Target, a TlpA family protein disulfide reductase from Gracilimonas: MHRAQKEAPATDFEVTLLSGETFRLSDQKGKVVLMNIWATWCPPCREETPELEELYRKYKNEGYVTLGVSIDEQGESVVRPFMEEFDVTYPMYIDTDGTVMDKYGPTMGIPTTYIIGRKGNMRYFTVGAVTKKELEPRIKELLAEES

Starting binder, a 126-residue nanobody: EVQLLESGGGLVQAGDSLRLSCAASGRTDSLGFMGWFRQAPGKEREFVAAINLKIDITYYADSVKGRFTISRDNAKNTVYLQMNSLKPEDTAIYYCAALSSTTGGRNPGDIPIDYWGQGTQVTVSS

Co-folded model of the target and the binder:
């Protein structure tokens, strides 16, 4: 993973999750947020999903949240079956109208992971599949910081 | 509808520094990415560095990491490539490249460039 050079404030957005709940990034200040840009047709995205779910379940009650941002053009018709297959329980948004990707810009590839610290600043990013071994030390570091 | 104009190329000696500039004009409000590619004689064009214009995240090829720095001014229409510790192997035509912001998906590993500059020559003598 790469450390963000400036630690600039992460660009805010408000979206409706697949659950129907409203998610606003600025409302997550005080928490560590992992934002994962992915798609159901992406093999490395499929490889990392069980480890993202494991981390979410482990840390969600310690001030951590995972937000999945699917770029699937087919929308929930492909994302919902995926979430059922992989037992995904973390918040999921499908960016069919570009609300998130217009603000965050294109990626160098997927999956792409951004990690936002408790103060709402961008702290880490990476392109390509990630593992629990790579992510967990970063999550724990940021959870230990003051909000 | 977007024009890219590179400047700052030239002839330098190994170990020297050089700074390239790329000014974007036209419909620049939709750009999501700007960066640099290079092409040495007899070689394919290769990625050098890029900056995400929405969130200021930077990317580098392994061959230039630690020596080159991409940045932009606050006007958002100009990006710079600071090239330090230049080597003869850095000799190439350097092209500015830009990509529009899009909604929807990107294929893994592919970055379809929408706009190219004309190029500026960088020559590093030993």
């Amino acid at each position: 993973m790469h450390r963000a050079q400036k630690e600039a404030p992460a660009t805010d957005f408000e979206v409706t999750l697949l659950s129907g709940e409203t998610f606003r990034l600025s409302d997550q200040k005080g928490k560590v947020v992992l934002m994962n840009i992915w798609a159901t047709w992406c093999p490395p995205c499929r490889e990392e999903t069980p480890e993202l779910e494991e981390l979410y379940r482990k840390y969600k009650n310690e001030g951590y949240v995972t937000l999945g941002v699917s770029i699937d053009e087919q929308g929930e018709s492909v994302v919902r079956p995926f979430m059922e297959e992989f037992d995904v329980t973390y918040p999921m948004y499908i960016d069919t109208d570009g609300t998130v990707m217009d603000k965050y810009g294109p990626t160098m590839g997927i999956p792409t992971t951004y990690i936002i610290g408790r103060k709402g600043n961008m702290r880490y990013f990476t392109v390509g599949a990630v593992t629990k071994k790579e992510l967990e030390p970063r999550i724990k570091e940021l959870l230990a910081e003051e909000s | 509808e977007v024009q890219l104009l590179e400047s700052g190329g030239g002839l330098v000696q190994a170990g020297d520094s050089l700074r390239l500039s790329c000014a974007a004009s036209g419909r620049t409000d939709s750009l999501g990415f700007m960066g640099w590619f290079r092409q040495a004689p007899g070689k394919e064009r290769e990625f050098v560095a890029a900056i995400n214009l929405k969130i200021d995240i930077t990317y580098y090829a392994d061959s230039v990491k630690g020596r080159f720095t991409i940045s932009r001014d606050n006007a958002k229409n100009t990006v710079y490539l600071q090239m330090n510790s230049l080597k003869p192997e850095d000799t190439a035509i350097y092209y500015c490249a830009a990509l529009s912001s899009t909604t929807g998906g990107r294929n893994p590993g592919d970055i379809p460039i929408d706009y190219w500059g004309q190029g500026t020559q960088v020559t590093v003598s030993s």

The site centred on a target loop carrying P106, M108 and I110, flanked by a helix ending in K103 and Y104 and by the strand residues Y114, F125 and V127. The nanobody's CDR2 covered the helix end and strands, while its F33 (CDR1), F47 (framework) and L99, P108 and I111 (CDR3) met the loop. Numbering runs sequentially along each chain, and all mutations were in the binder. Structures and outcomes alike were computed, and none was confirmed by experiment. Each variant was compared with its parent, the best design up to that point.

The prediction for N52D with L99I and I111L was strongly affinity-reducing. In the parent, N52 hydrogen-bonded to the backbone of target Y104 and P106, while L99 and I111 rested on target P106 and M108 respectively. The variant could not be placed reliably. Aspartate lacks asparagine's hydrogen-bond donor, a plausible cost, though the two CDR3 mutations may have contributed.

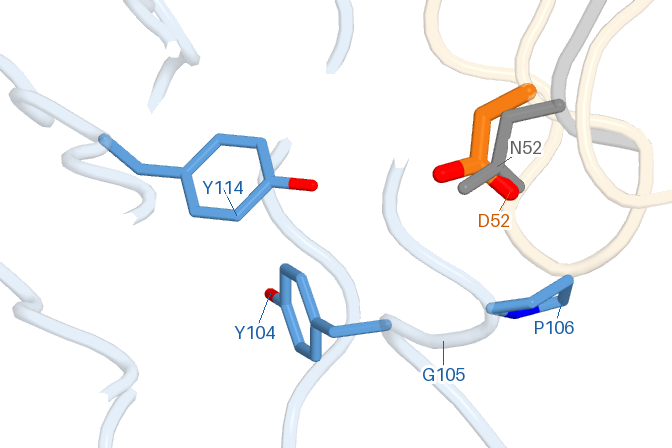
N52D beside target Y104 and P106, with the old side chain in gray, the new one in orange and target residues in blue. The close-ups each come from a single predicted structure, whose polar contacts are dashed; the text counts only contacts that most of the models share.

Introducing F33W, N52L and L99I was predicted to lower binding sharply. Binder F33 had lain against target P106 and M108, and no dependable pose emerged to show where tryptophan went. Leucine cannot make the side-chain hydrogen bonds of N52, and the larger ring may also have crowded the loop.

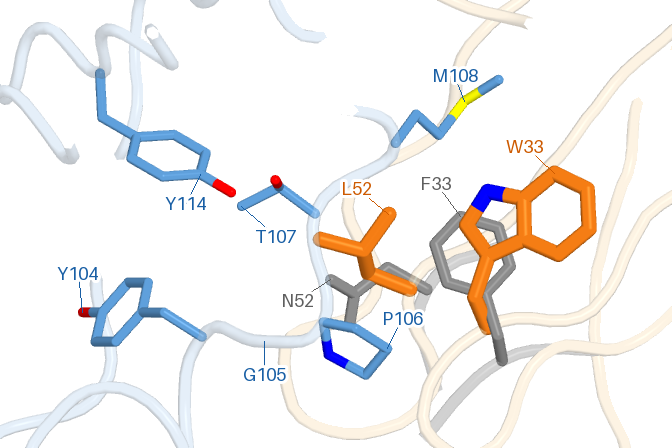
F33W and N52L near target Y104, P106 and M108.

The modelled affinity of the K54W, I57L variant came out far behind the parent's. Binder K54 had lain along target K103, Y104 and G105, and I57 against target Y114 and F125. The new binding mode was uncertain, so bulk at the helix end and altered branching over the strands both remained possible causes.

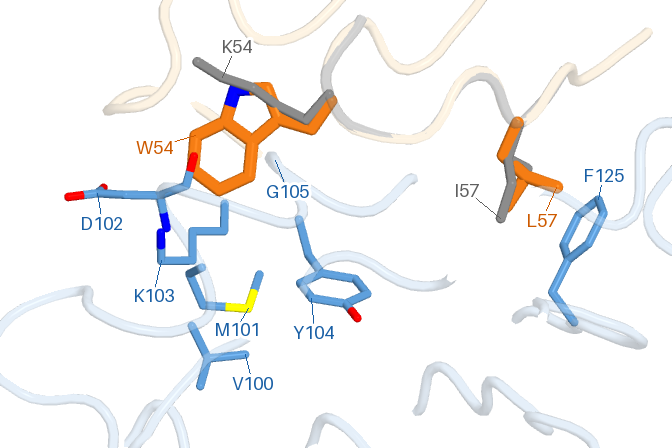
K54W and I57L, laid onto the parent's pose, near target K103, Y104 and F125.

There was reason to expect much weaker binding from I57K with L99G. No trustworthy pose resulted, but one mutation put a charge where isoleucine had met target Y114 and F125, and the other removed a side chain covering target P106. Both probably sacrificed hydrophobic contact.

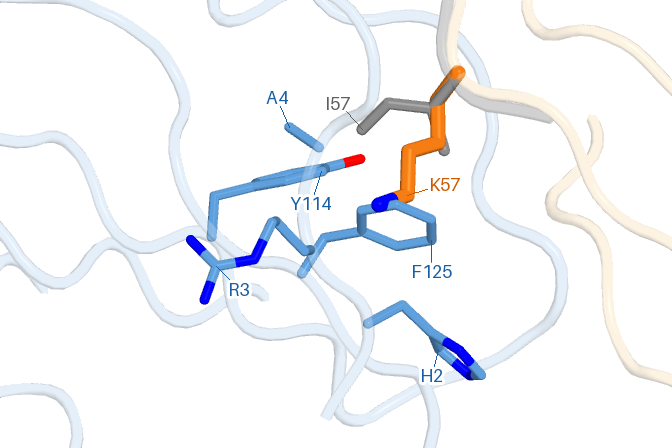
I57K, laid onto the parent's pose, near target Y114 and F125.

For F33Y, K54R and I111L together, the computed verdict was strongly detrimental. The original residues had touched the target's helix end, P106 and M108. Although each swap was conservative, the variant found no convincing placement, suggesting that at least one position was sensitive to shape or polarity.

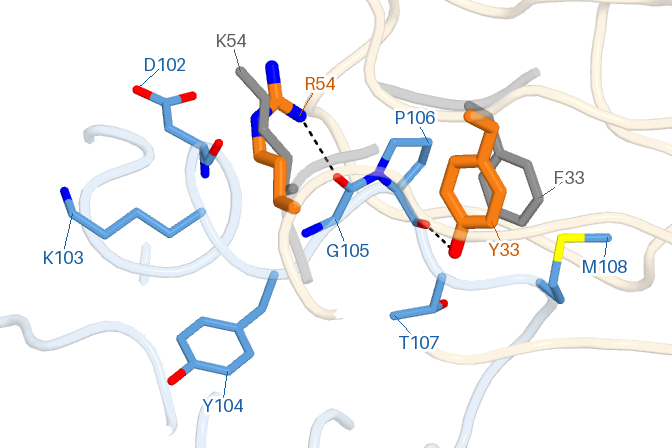
K54R and F33Y beside target K103, Y104, P106 and M108.

K54Y with S101W was classed in prediction as severely affinity-reducing. Binder K54 had fitted against the target's helix end, whereas S101 in CDR3 only grazed target P106. There may have been too little room for the new rings, but the pose was too uncertain to tell.

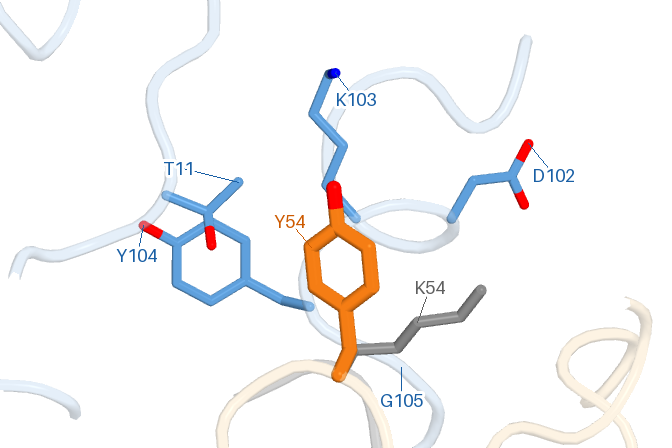
K54Y, laid onto the parent's pose, beside target K103, Y104 and G105.

Introducing I55P and Y59G was expected to cut binding heavily. Binder I55 had contacted target Y104 and Y114, and Y59 had spanned target M108, F125 and V127. The variant had no reliable pose. Glycine removed that bridging ring, and proline may have distorted CDR2.

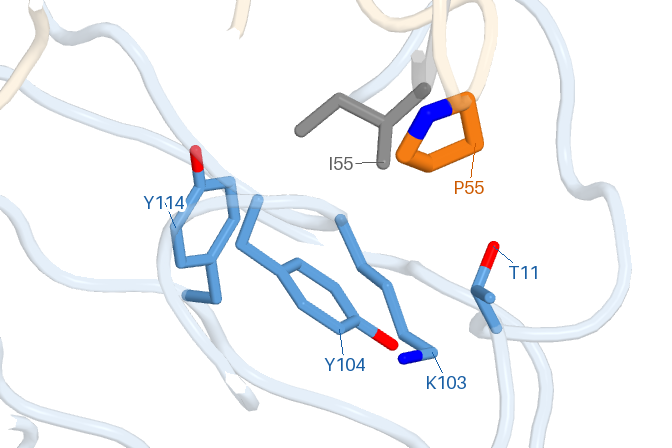
I55P near target Y104 and Y114.

The predicted affinity of the F33L, R106K variant came out ahead, and it replaced the starting design as parent. L33 kept the contacts with target P106 and M108, and binder A50 now reached M108 too. In CDR3, R106 had lacked a steady partner, whereas K106 lay against target W41 and formed a salt bridge with target E73. Either closer seating around the methionine or the new charge pair could have explained the gain.

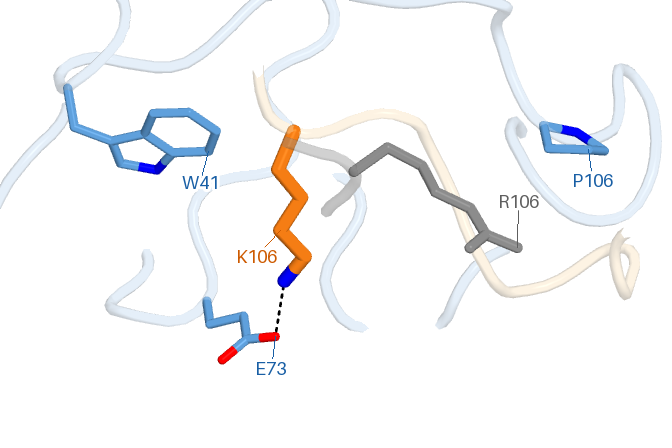
R106K with target W41, E73 and P106.

Weaker binding was to be expected from Y59L with D110R. L59 retained target M108 and V127 and picked up H2, but lost F125. Binder position 110 in CDR3 had no steady contact before or after, while binder K106 came away from target W41. Losing the aromatic pairing with F125 was a plausible cause.

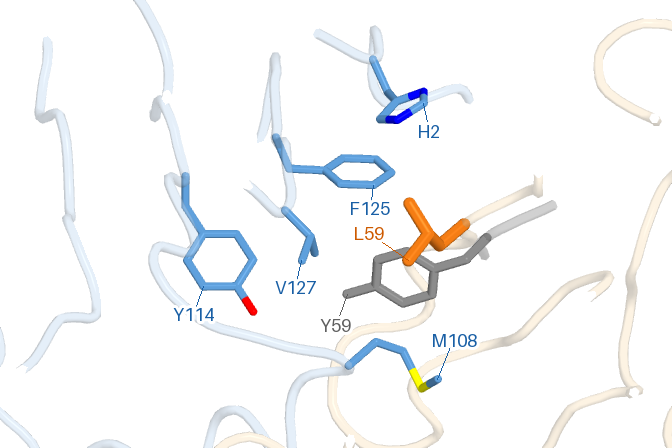
Y59L among target H2, M108, F125 and V127.

The computed verdict on S100R, G104R and P108V, all in CDR3, was beneficial, and all three were carried forward. Binder G104 had only skimmed the target loop, but R104 reached target I71 and hydrogen-bonded to the backbone of target D95 and T96. V108 settled on target G109 and V127, where the parent's proline had just brushed P44 and I110. R100 stayed marginal, and binder K106 lost its packing against target W41. The contacts pointed to arginine's reach and donors at 104 and valine's nonpolar surface at 108, though neither was tested alone.

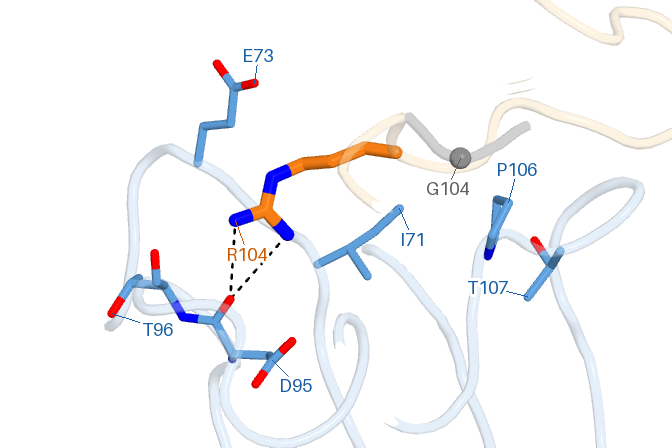
G104R with target I71, D95 and T96.

The prediction for I57V, T58V and L99R was strongly affinity-reducing. Binder I57 had touched target Y114, M122 and F125, whereas the shorter valine kept only F125. Position 58 remained peripheral, and R99 still met target P106, though it brought a charge to a nonpolar ring. Binder K106 also lost a backbone hydrogen bond to target I110, and V108 lost its packing, suggesting that both CDR2 and CDR3 had loosened.

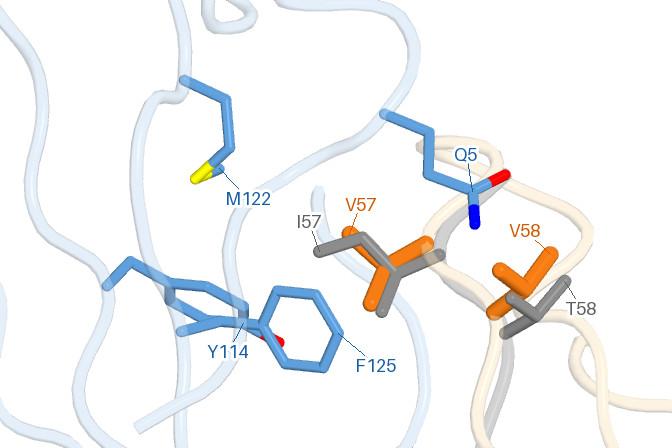
I57V and T58V near target Q5, Y114, M122 and F125.

Introducing K54W and I57F was predicted to lower binding greatly. The parent's contacts with the helix end and with target Y114, M122 and F125 gave way to an unresolved pose. Hydrophobicity alone seemed insufficient at binder position 57, although both leucine and phenylalanine came with K54W, which could itself have been responsible.

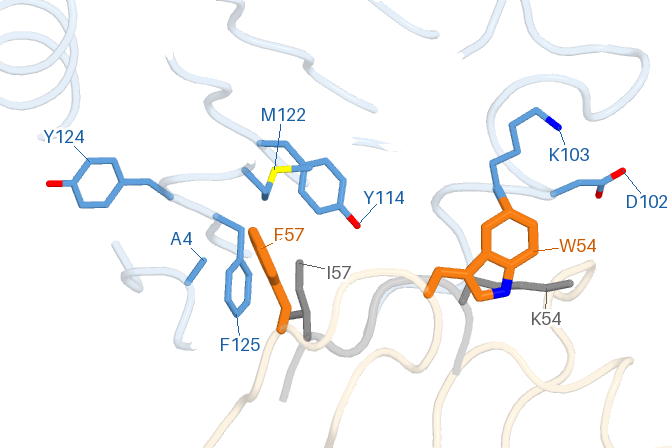
I57F and K54W near target K103, Y114, M122 and F125.

Set against the parent, the L33F, N107S variant fell behind in modelled affinity. L33 by then touched only target M108, and phenylalanine regained P106. Binder N107 had lightly bordered target W41 to P44, G109 and I110, while serine made no steady contact. Binder R104 gained target M101, but N52 lost its hydrogen bond to target P106 and V108 left target G109. The larger ring may have displaced its neighbours, or the light asparagine contacts may have steadied CDR3.

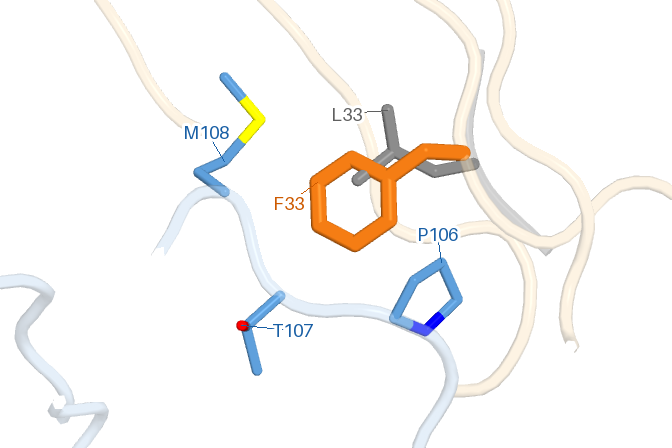
L33F beside target P106, T107 and M108.

There was reason to expect far weaker binding from I55F with S101K. F55 kept target Y104 but exchanged Y114 for M122, and K101 remained at the fringe. Binder N52 lost both hydrogen bonds to the target backbone, and K54 lost target K103, as though the bulkier ring had pushed CDR2 out of register.

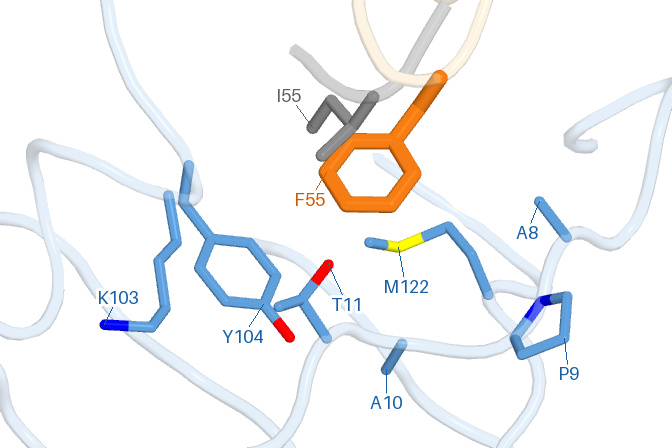
I55F near target K103, Y104 and M122.

For T58S with L99I, the predicted verdict was beneficial, and this variant became the parent. Where T58 had only brushed target Q5 and F125, S58 made a backbone hydrogen bond to Q5. I99 covered target P106 as leucine had. Binder D56 gained a salt bridge with target K6, and V108 a backbone-to-backbone hydrogen bond with target I110, so small changes apparently let both loops settle. The result also suggested that the earlier losses involving L99I owed more to its companions, although the parent had since changed.

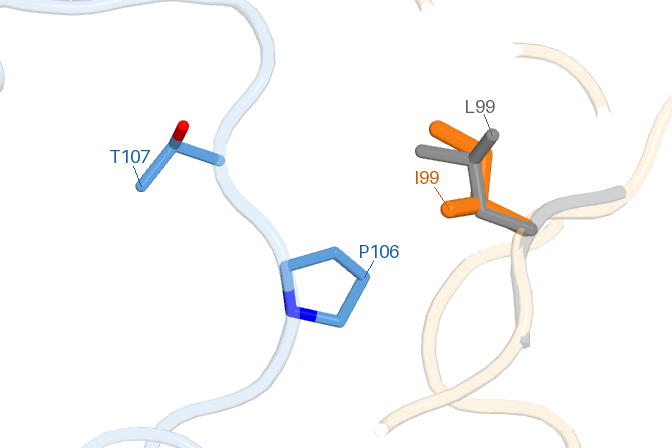
L99I beside target P106 and T107.

R100M with T103Y was modelled as strongly affinity-reducing. Both CDR3 positions had made only glancing contact with target P106; M100 still did, while Y103 pressed against it. However, binder R104 lost target I71 and D95, and K106 lost its backbone bond to target I110. The added packing seemingly came at the expense of more valuable contacts.

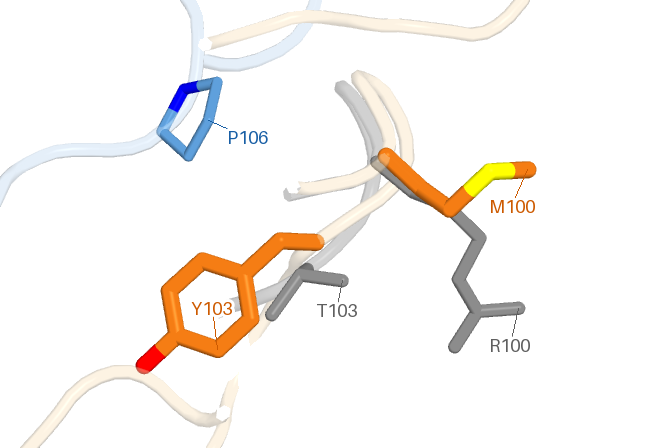
T103Y and R100M beside target P106.

Introducing S58R and Y59D was expected to lower binding. R58 preserved the backbone hydrogen bond to target Q5, but D59 kept only target F125 and lost M108 and V127. A short, charged side chain on this hydrophobic patch was the likelier cause.

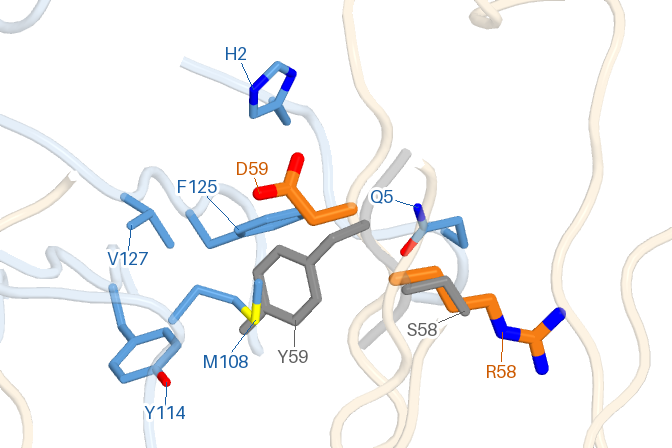
Y59D and S58R near target Q5, M108, F125 and V127.

The computed affinity of the I55V, D56S variant came out far behind the parent's. V55 held target Y104 but no longer reached Y114, and S56 gave up the salt bridge with target K6. Hydrogen bonds from binder R104 to target D95 and from V108 to target I110 also disappeared, suggesting that trimming CDR2 unsettled CDR3.

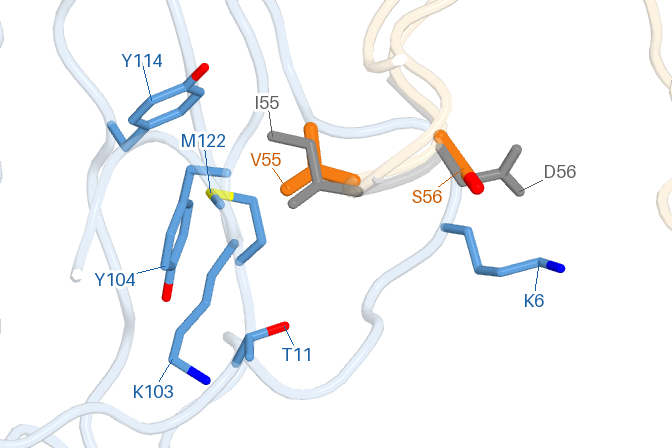
I55V and D56S near target K6, Y104 and Y114.

The best design overall carried F33L, T58S, L99I, S100R, G104R, R106K and P108V. It was predicted to bind far better than the starting nanobody, with a confidently modelled interface.

Its sequence: EVQLLESGGGLVQAGDSLRLSCAASGRTDSLGLMGWFRQAPGKEREFVAAINLKIDISYYADSVKGRFTISRDNAKNTVYLQMNSLKPEDTAIYYCAAIRSTTRGKNVGDIPIDYWGQGTQVTVSS

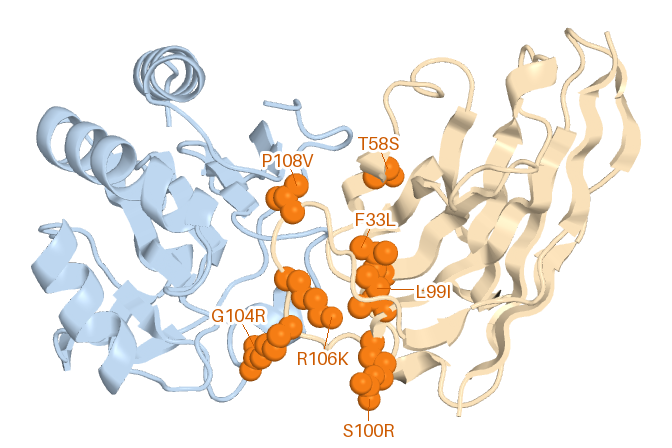
The final complex, with the target in pale blue, the binder in pale orange and side chains that differ from the start as orange spheres.

The predictions favored a nonpolar cradle around target M108, built from binder L33, F47, A50, Y59 and I111, with I99 on target P106. In CDR2 they favored an amide at 52 to bond with the target backbone, lysine at 54 along the helix end, isoleucines at 55 and 57 against the target's aromatic residues, and tyrosine at 59 to bridge loop and strand. At the rim, an acid at 56 and serine at 58 engaged target K6 and Q5. In CDR3 the preferred combination had arginine at 104 reaching target I71 and D95, with K106 and V108 pairing through their backbones with target I110.

Because mutations always came in groups, these individual preferences remained inferences. The predictions went against variants that replaced binder N52, put aromatic rings at 54, reshaped either CDR2 isoleucine, removed the ring at 59 or placed a charge at 57, 59 or 99. They also disfavored added bulk that won a local contact while established hydrogen bonds to the target backbone were lost.